# Nanobody variants against a Chitinophagaceae cysteine-rich secretory protein family protein

The target was a cysteine-rich secretory protein family protein from Chitinophagaceae.

Target sequence: MKVAFPVTFFLLFCMSSEAAFSMDHSNPGPGPTIGLNKTVIIVNDVRKKGCKCGDTYYYAAPPLIWNEQLEKAAFEHSNDMYRRNYFSHVSPEGFKAGDRIEKAGYHWMMYGENIGMGYKNEKEMVEGWLKSPGHCKNIMNKGYKEMAVAKVGSYWTQTFGAR

Starting nanobody (VHH), numbered sequentially: QVQLVESGGGLVQAGGSLRLSCAASGSTSGIDAMGWYRQAPGKQRELVAAIKSSGITEYGDFVKGRFTISRGNAKNTVYLQMNSLSVEDTAVYYCAAKRFLSDDSGRAYWGQGTQVTVSS

The two are predicted to dock like this:
Amino acid sequence: MKVAFPVTFFLLFCMSSEAAFSMDHSNPGPGPTIGLNKTVIIVNDVRKKGCKCGDTYYYAAPPLIWNEQLEKAAFEHSNDMYRRNYFSHVSPEGFKAGDRIEKAGYHWMMYGENIGMGYKNEKEMVEGWLKSPGHCKNIMNKGYKEMAVAKVGSYWTQTFGAR
Amino acid sequence: QVQLVESGGGLVQAGGSLRLSCAASGSTSGIDAMGWYRQAPGKQRELVAAIKSSGITEYGDFVKGRFTISRGNAKNTVYLQMNSLSVEDTAVYYCAAKRFLSDDSGRAYWGQGTQVTVSS
């Protein structure tokens, strides 16, 4: 008998996958995330110019590159927040962004995450995050090399990483 | 700020065993997880095993029960017991220590790696 395929049971605590699997037939699921990779252009324009985050000025940072593993982590978190109706970096089970990013296969040296709710579009989302010192600091962190964004319902998640 | 030193690598015959050690030094308070990753030539770095400060463990799919991660009594050392080794396990094995700086960010520190070579 073959050894069971342990997709490393801990690595399969992908909440968005199981949340998407939860089969709530009384609520139509949200539509797919579409076309959000243009957000990297908006973010890179800010990074190129520099930005004041709260009381601290952040000089220009190198451009970020879109990453599909970070996108998977972002989507899974937005989907989980949508399906289970919570708004937090930490899932109800206690999983943090780093756990989700690792599960998506991104073996980070650093990571960051921004979340938001109710923005109408990508520009409004970025502008809203720039007004928050903590979110702005993530956007301007020159240690990050890659990013992604996903939206499910009204929930936005931005993930950053370096490998 | 955190230094990681791996030991225990080397040459072993297929079917054999090795035990890797990783010792962390420097500013080690607040390390939330330690673990092992590996990289073979031409391949991407992949998770082998990790252990959180809570004791929760995690293994890569290819491990299939052959490897066990454990923590030393001082909590700044982790071990990887590798049994039933095959040629496909040949790689440089890296120790990593991860710190979750906040709910929304984290940082990892990496060792220089130790070579494991499995001969047929």

All structures here were computed rather than measured, so every effect on binding should be read as a prediction.

## The CDR3 backbone and the area around target Asp99

Trial 1 made p.Gly106Lys in the binder's CDR3, where the glycine shared a backbone hydrogen bond with Tyr111 in a target strand. The mutation was predicted to hurt binding severely. The variant had no reliable modeled placement on the target, perhaps because a long side chain did not fit where the two backbones met. The starting design remained the parent sequence, the best so far and the base for the next trial.

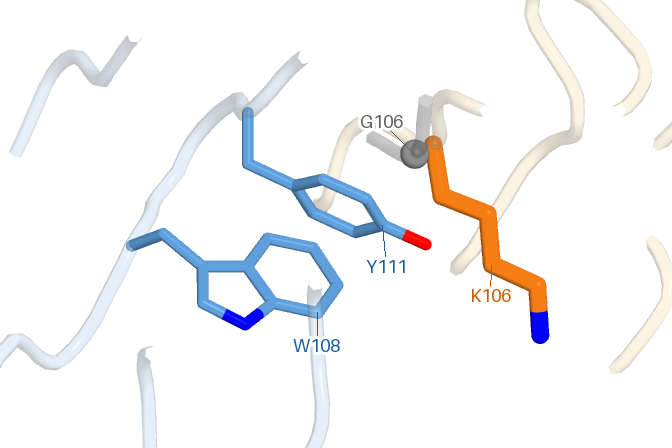
The p.Gly106Lys site with target Trp108 and Tyr111, showing the old residue in gray, the new one in orange and the target's residues in blue. Each close-up shows one of several predicted models, with close polar atoms joined by dashes; the text goes by what most predictions agree on, which may be fewer bonds.

Trial 2 made p.Ala33Ile in CDR1, replacing an alanine that had no steady contact with the target. With this mutation adopted, the target was expected to be held more tightly. Ile33 only grazed target Asp99, too little contact to explain the gain, though the larger side chain may have supported neighboring binder residues. The mutation was carried forward.

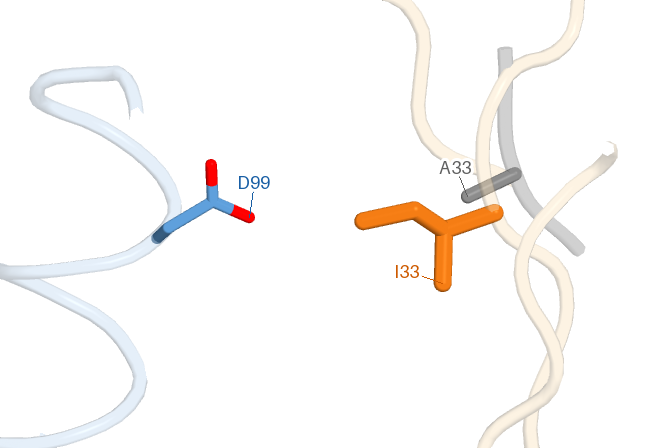
The p.Ala33Ile site with target Asp99.

Trial 3 tested p.Gly106Phe at the glycine whose backbone bonded to target Tyr111. The predicted consequence was far worse binding than that of the parent sequence. No dependable binding geometry emerged, so the ring's contacts could not be read. As with lysine, crowding beside the target strand was a plausible cause, and Gly106 stayed.

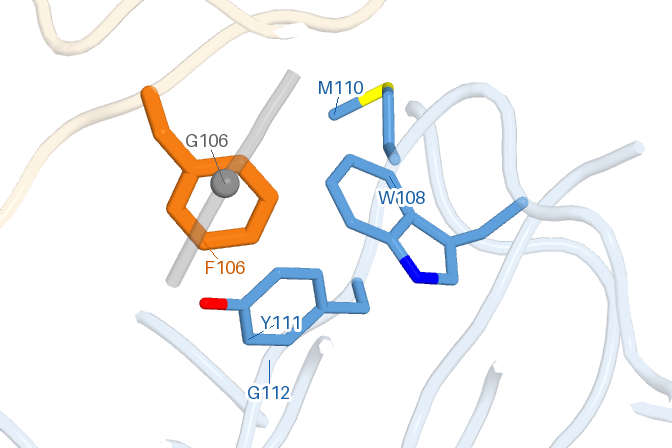
The p.Gly106Phe variant laid onto the parent sequence's pose, with target Trp108, Met110, Tyr111 and Gly112.

Trial 4 made p.Lys52Arg in CDR2, where the lysine of the parent sequence formed a salt bridge with Asp99 on a target helix. For this variant, the computed strength of binding grew. Arg52 made the same salt bridge, and its longer reach and broad guanidinium group may have met the carboxylate at a better angle. It joined Ile33 in the parent sequence.

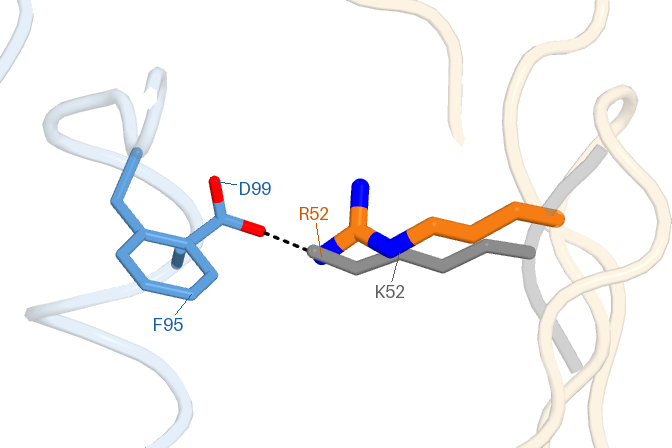
The p.Lys52Arg site with target Phe95 and Asp99.

Trial 5 tested p.Gly106Ser, putting a small polar side chain on the backbone partner of target Tyr111. When introduced into the binder, it greatly impaired predicted binding, and the complex could not be modeled with confidence. Since even serine was poorly tolerated, the position probably left no room for a side chain or needed backbone angles that only glycine adopts easily. The mutation was dropped.

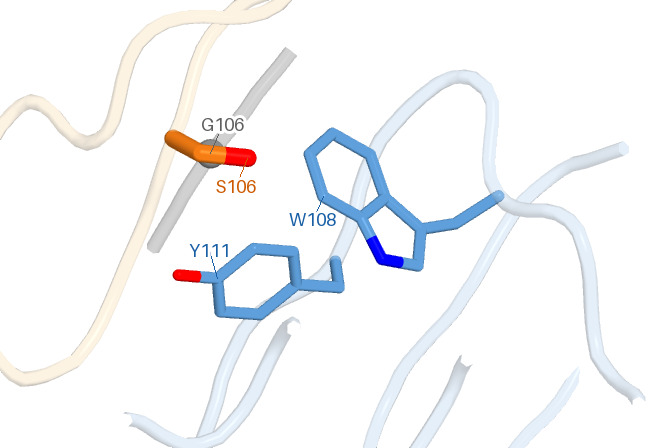
The p.Gly106Ser site with target Trp108 and Tyr111.

## Side chains around target Lys96, Asp99 and Trp108

Trial 6 made p.Phe100Tyr in CDR3, adding a hydroxyl to a ring that lay against target Lys96, Trp108 and Tyr111. With tyrosine in place, predicted binding stayed about level. Tyr100 still rested on Lys96 and gained a hydrogen bond to target Asp99, but no longer packed against the two aromatic residues. Binder Arg107 also lost its contact with target Met110. The new bond may have offset these losses, and the parent sequence kept Phe100.

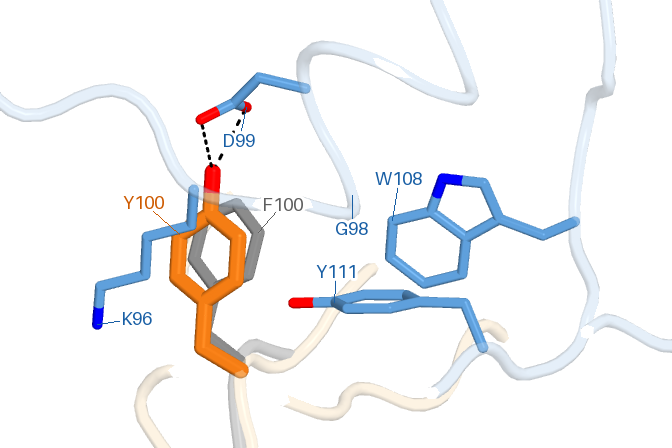
The p.Phe100Tyr site with target Lys96, Asp99, Trp108 and Tyr111.

Trial 7 combined p.Arg52Asp with p.Asp103Tyr. Arg52 had paired with target Asp99, while Asp103 in CDR3 had touched target Val90 and formed a salt bridge with target Lys96. Evaluated together, the mutations hurt predicted binding badly. Asp52 made no steady contact, and Tyr103 lay against target His89 instead of the former partners. Losing both salt bridges and placing an acid near Asp99 probably explained the result, although the shares of the two mutations could not be separated. Neither was kept.

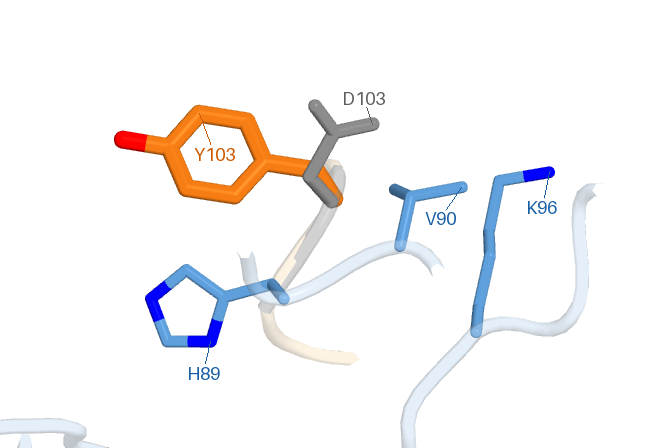
The p.Asp103Tyr site with target His89, Val90 and Lys96.

Trial 8 made p.Lys98Val in CDR3. The lysine had formed a salt bridge with Glu102 on the target helix and leaned against target Trp108. Were this mutation adopted, the target would be held far more weakly, according to the prediction. The variant's position on the target was uncertain. Short, uncharged valine presumably could replace neither the charge nor the reach of lysine, so Lys98 was retained.

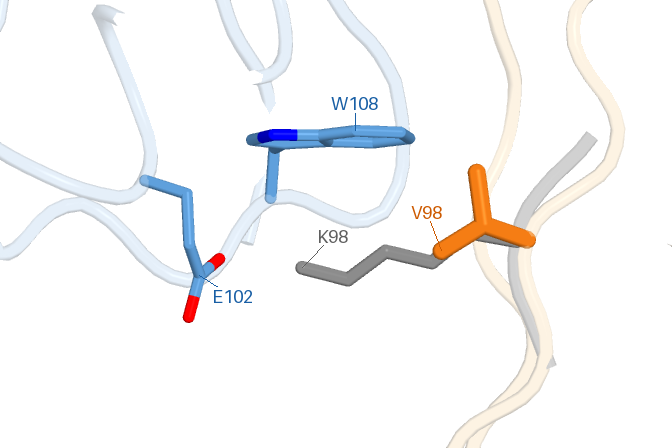
The p.Lys98Val variant laid onto the parent sequence's pose, with target Glu102 and Trp108.

Trial 9 made p.Ala108Ile in CDR3. The binder's alanine had nestled against target Trp108 and Met109 and shared a backbone hydrogen bond with Met109. Modeled binding worsened sharply as a result, and no trustworthy arrangement of the complex was found. The bulkier, branched side chain may have held the two backbones apart. The parent sequence was unchanged.

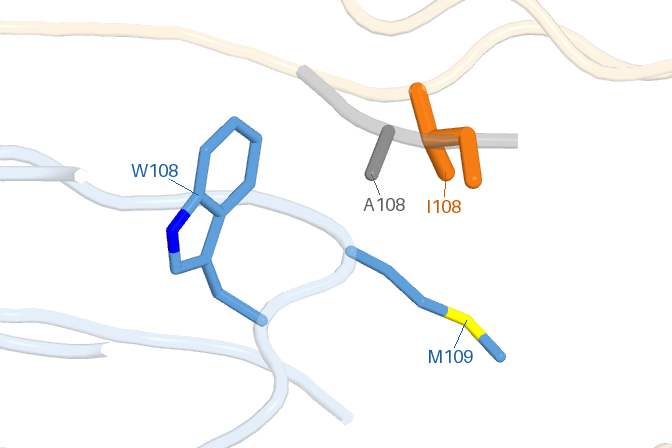
The p.Ala108Ile site with target Trp108 and Met109.

Trial 10 paired p.Arg99Phe with p.Ser105Val, both in CDR3. Arg99 had no lasting target contact, and Ser105 had a backbone hydrogen bond to target Tyr111. For the double variant, predicted binding strength grew. Phe99 brushed target Trp108, and Val105 lightly touched target Tyr111, Gly112, Asn138 and Tyr144, while binder Arg107 stopped packing against target Met110.

These faint contacts did not clearly explain the gain. The hydrophobic replacements may have favored the loop's bound shape, but neither was tested alone, so the credit belonged to the pair. Both entered the parent sequence.

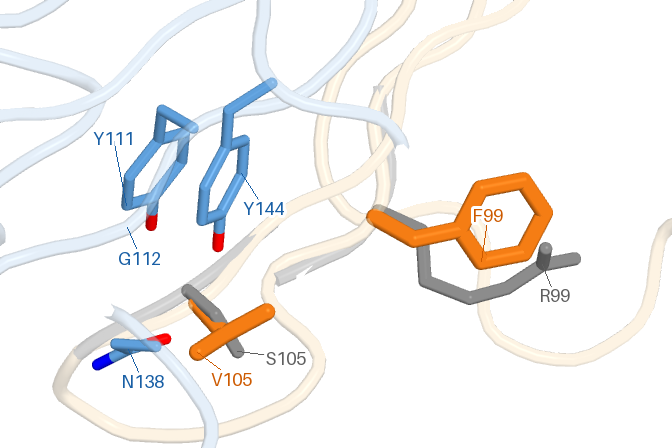
The p.Ser105Val and p.Arg99Phe sites with target Tyr111, Gly112, Asn138 and Tyr144.

Trial 11 tested p.Arg52Tyr at the CDR2 salt bridge to target Asp99. Once introduced, the mutation impaired modeled binding. Tyr52 still reached Asp99, now through a hydrogen bond. A neutral hydroxyl was probably a poorer partner for the carboxylate than a positive charge, and Arg52 stayed.

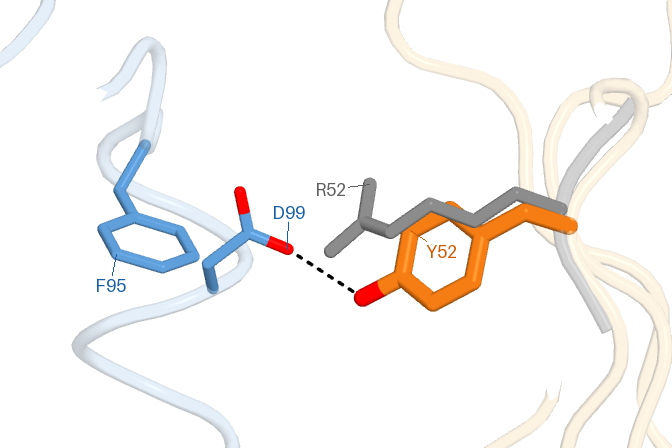
The p.Arg52Tyr site with target Phe95 and Asp99.

## The target strand from Met109 to Glu113 and its surroundings

Trial 12 combined p.Arg52Ser and p.Ala108Ser, replacing the arginine paired with target Asp99 and the alanine seated against target Trp108 and Met109. With both in place, predicted binding fell steeply. Ser52 had no steady target contact. Ser108 kept the backbone bond to Met109 and the packing against Trp108, and added a hydrogen bond to the Trp108 backbone, but no longer packed against Met109.

Nearby, binder Trp110 lost its own hydrogen bond to the backbone of target Trp108, and binder Arg107 regained contact with target Met110. The missing salt bridge likely contributed, as trial 11 suggested, but the effect of Ser108 alone was unknown. Both mutations were discarded.

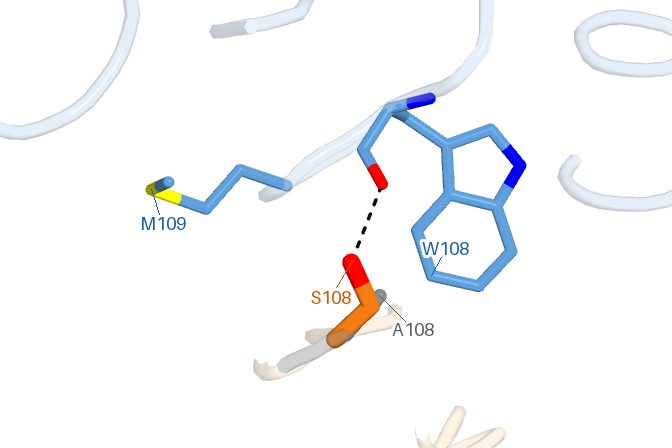
The p.Ala108Ser site with target Trp108 and Met109.

Trial 13 made p.Phe100Ser, removing the ring that sat against target Lys96, Trp108 and Tyr111. On evaluation, the mutation hurt computed binding greatly. Ser100 offered only a hydrogen bond to Lys96. Given that tyrosine had been tolerated, the site seemed to need a large ring against the lysine's aliphatic stem, which a small polar residue could not supply. Phe100 was retained.

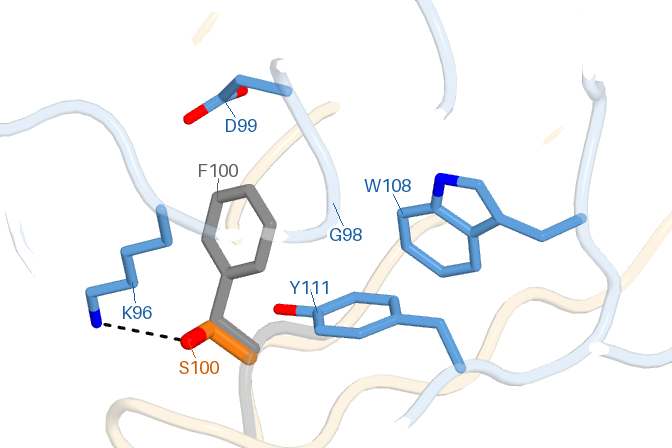
The p.Phe100Ser site with target Lys96, Asp99, Trp108 and Tyr111.

Trial 14 made p.Arg107Ala in CDR3, where the arginine of the parent sequence hydrogen-bonded to the backbone of target Met109. With alanine adopted, the target was expected to be held about as tightly. Ala107 made only glancing contact with target Trp108, Met109 and Met110, which suggested that the arginine side chain and its bond added little overall. With no clear gain, the parent sequence kept Arg107.

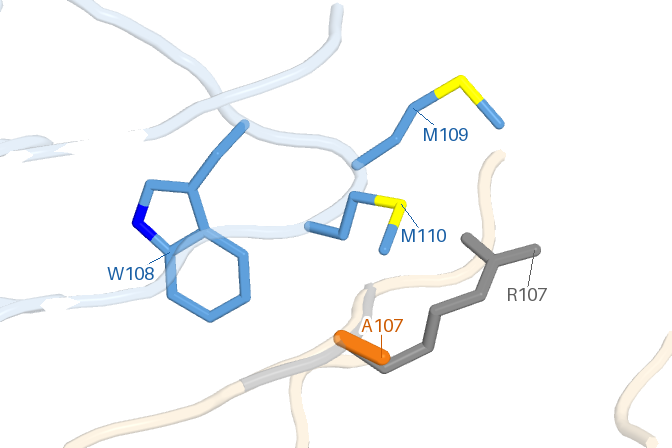
The p.Arg107Ala site with target Trp108, Met109 and Met110.

Trial 15 repeated p.Gly106Lys in a parent sequence that now carried Ile33, Arg52, Phe99 and Val105. The glycine's backbone still bonded to target Tyr111. The consequence was again much worse predicted binding, with no reliable placement on the target. The mutations gathered since trial 1 had apparently not eased the need for glycine, and the lysine was rejected.

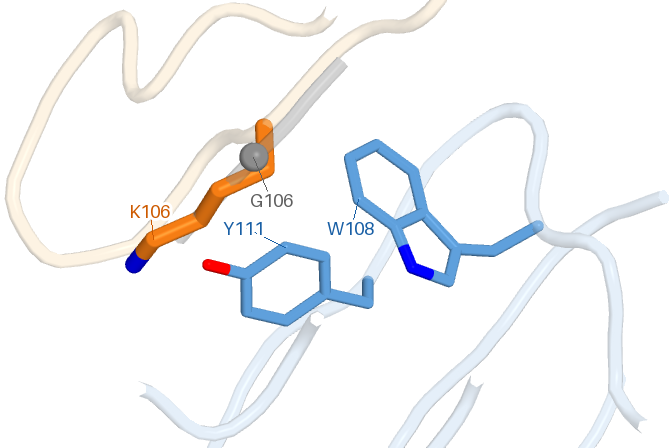
The p.Gly106Lys site in trial 15, with target Trp108 and Tyr111.

Trial 16 combined p.Phe100Val and p.Ala108Met. Phe100 had contacted target Lys96, Trp108 and Tyr111, and Ala108 had touched target Trp108 and Met109 while bonding to the Met109 backbone. For this variant, predicted binding strength shrank drastically, and the modeled complex was too uncertain to show new contacts. Loss of the ring and crowding at binder position 108 were both plausible causes, in line with trials 13 and 9, but could not be told apart. Neither mutation was kept.

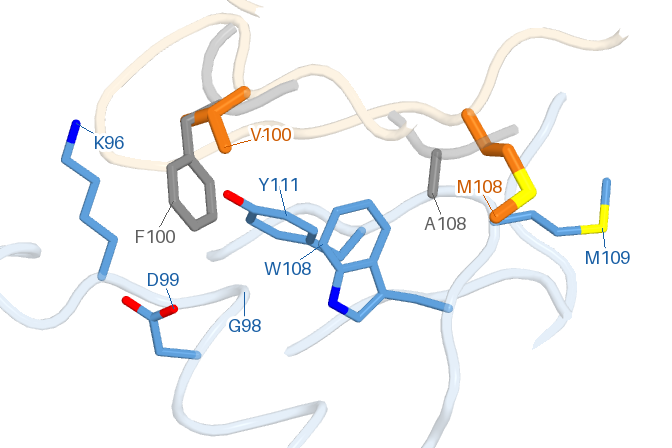
The p.Phe100Val and p.Ala108Met sites with target Lys96, Asp99, Trp108, Met109 and Tyr111.

## The whole interface

The best design was the variant from trial 10, carrying p.Ala33Ile, p.Lys52Arg, p.Arg99Phe and p.Ser105Val. It was predicted to bind far better than the starting nanobody, and its interface was modeled with confidence.

Final sequence: QVQLVESGGGLVQAGGSLRLSCAASGSTSGIDIMGWYRQAPGKQRELVAAIRSSGITEYGDFVKGRFTISRGNAKNTVYLQMNSLSVEDTAVYYCAAKFFLSDDVGRAYWGQGTQVTVSS

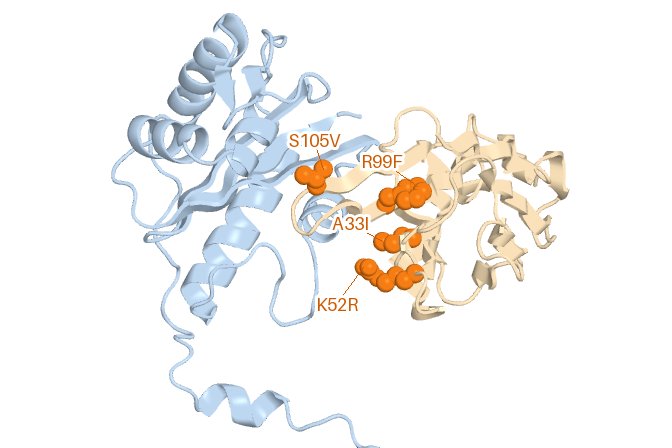
The final complex, with the target in pale blue, the binder in pale orange and the side chains that differ from the start as orange spheres.

The predictions favored a binder whose CDR3 ran along the target strand, with backbone hydrogen bonds from binder Asp104, Gly106 and Ala108 to target Glu113, Tyr111 and Met109, respectively. That arrangement did best with glycine at 106 and a small alanine at 108, alongside an aromatic ring, phenylalanine or tyrosine, at binder position 100.

They also favored complementary charges, with binder Arg52 against target Asp99, binder Lys98 against target Glu102 and binder Asp103 against target Lys96, although Asp103 was never changed alone. Isoleucine at 33 and the Phe99 and Val105 pair were preferred despite their light contacts, while binder position 107 accepted arginine or alanine. The binder's framework residues Tyr37, Arg45 and Trp110 added contacts around target Glu102, His107 and Trp108, but, like Asp104, were not varied.

The changes to avoid in the binder, on these predictions, were a side chain at 106, a bulky one at 108, loss of the ring at 100, and loss of the long, positively charged residue at 52 or 98.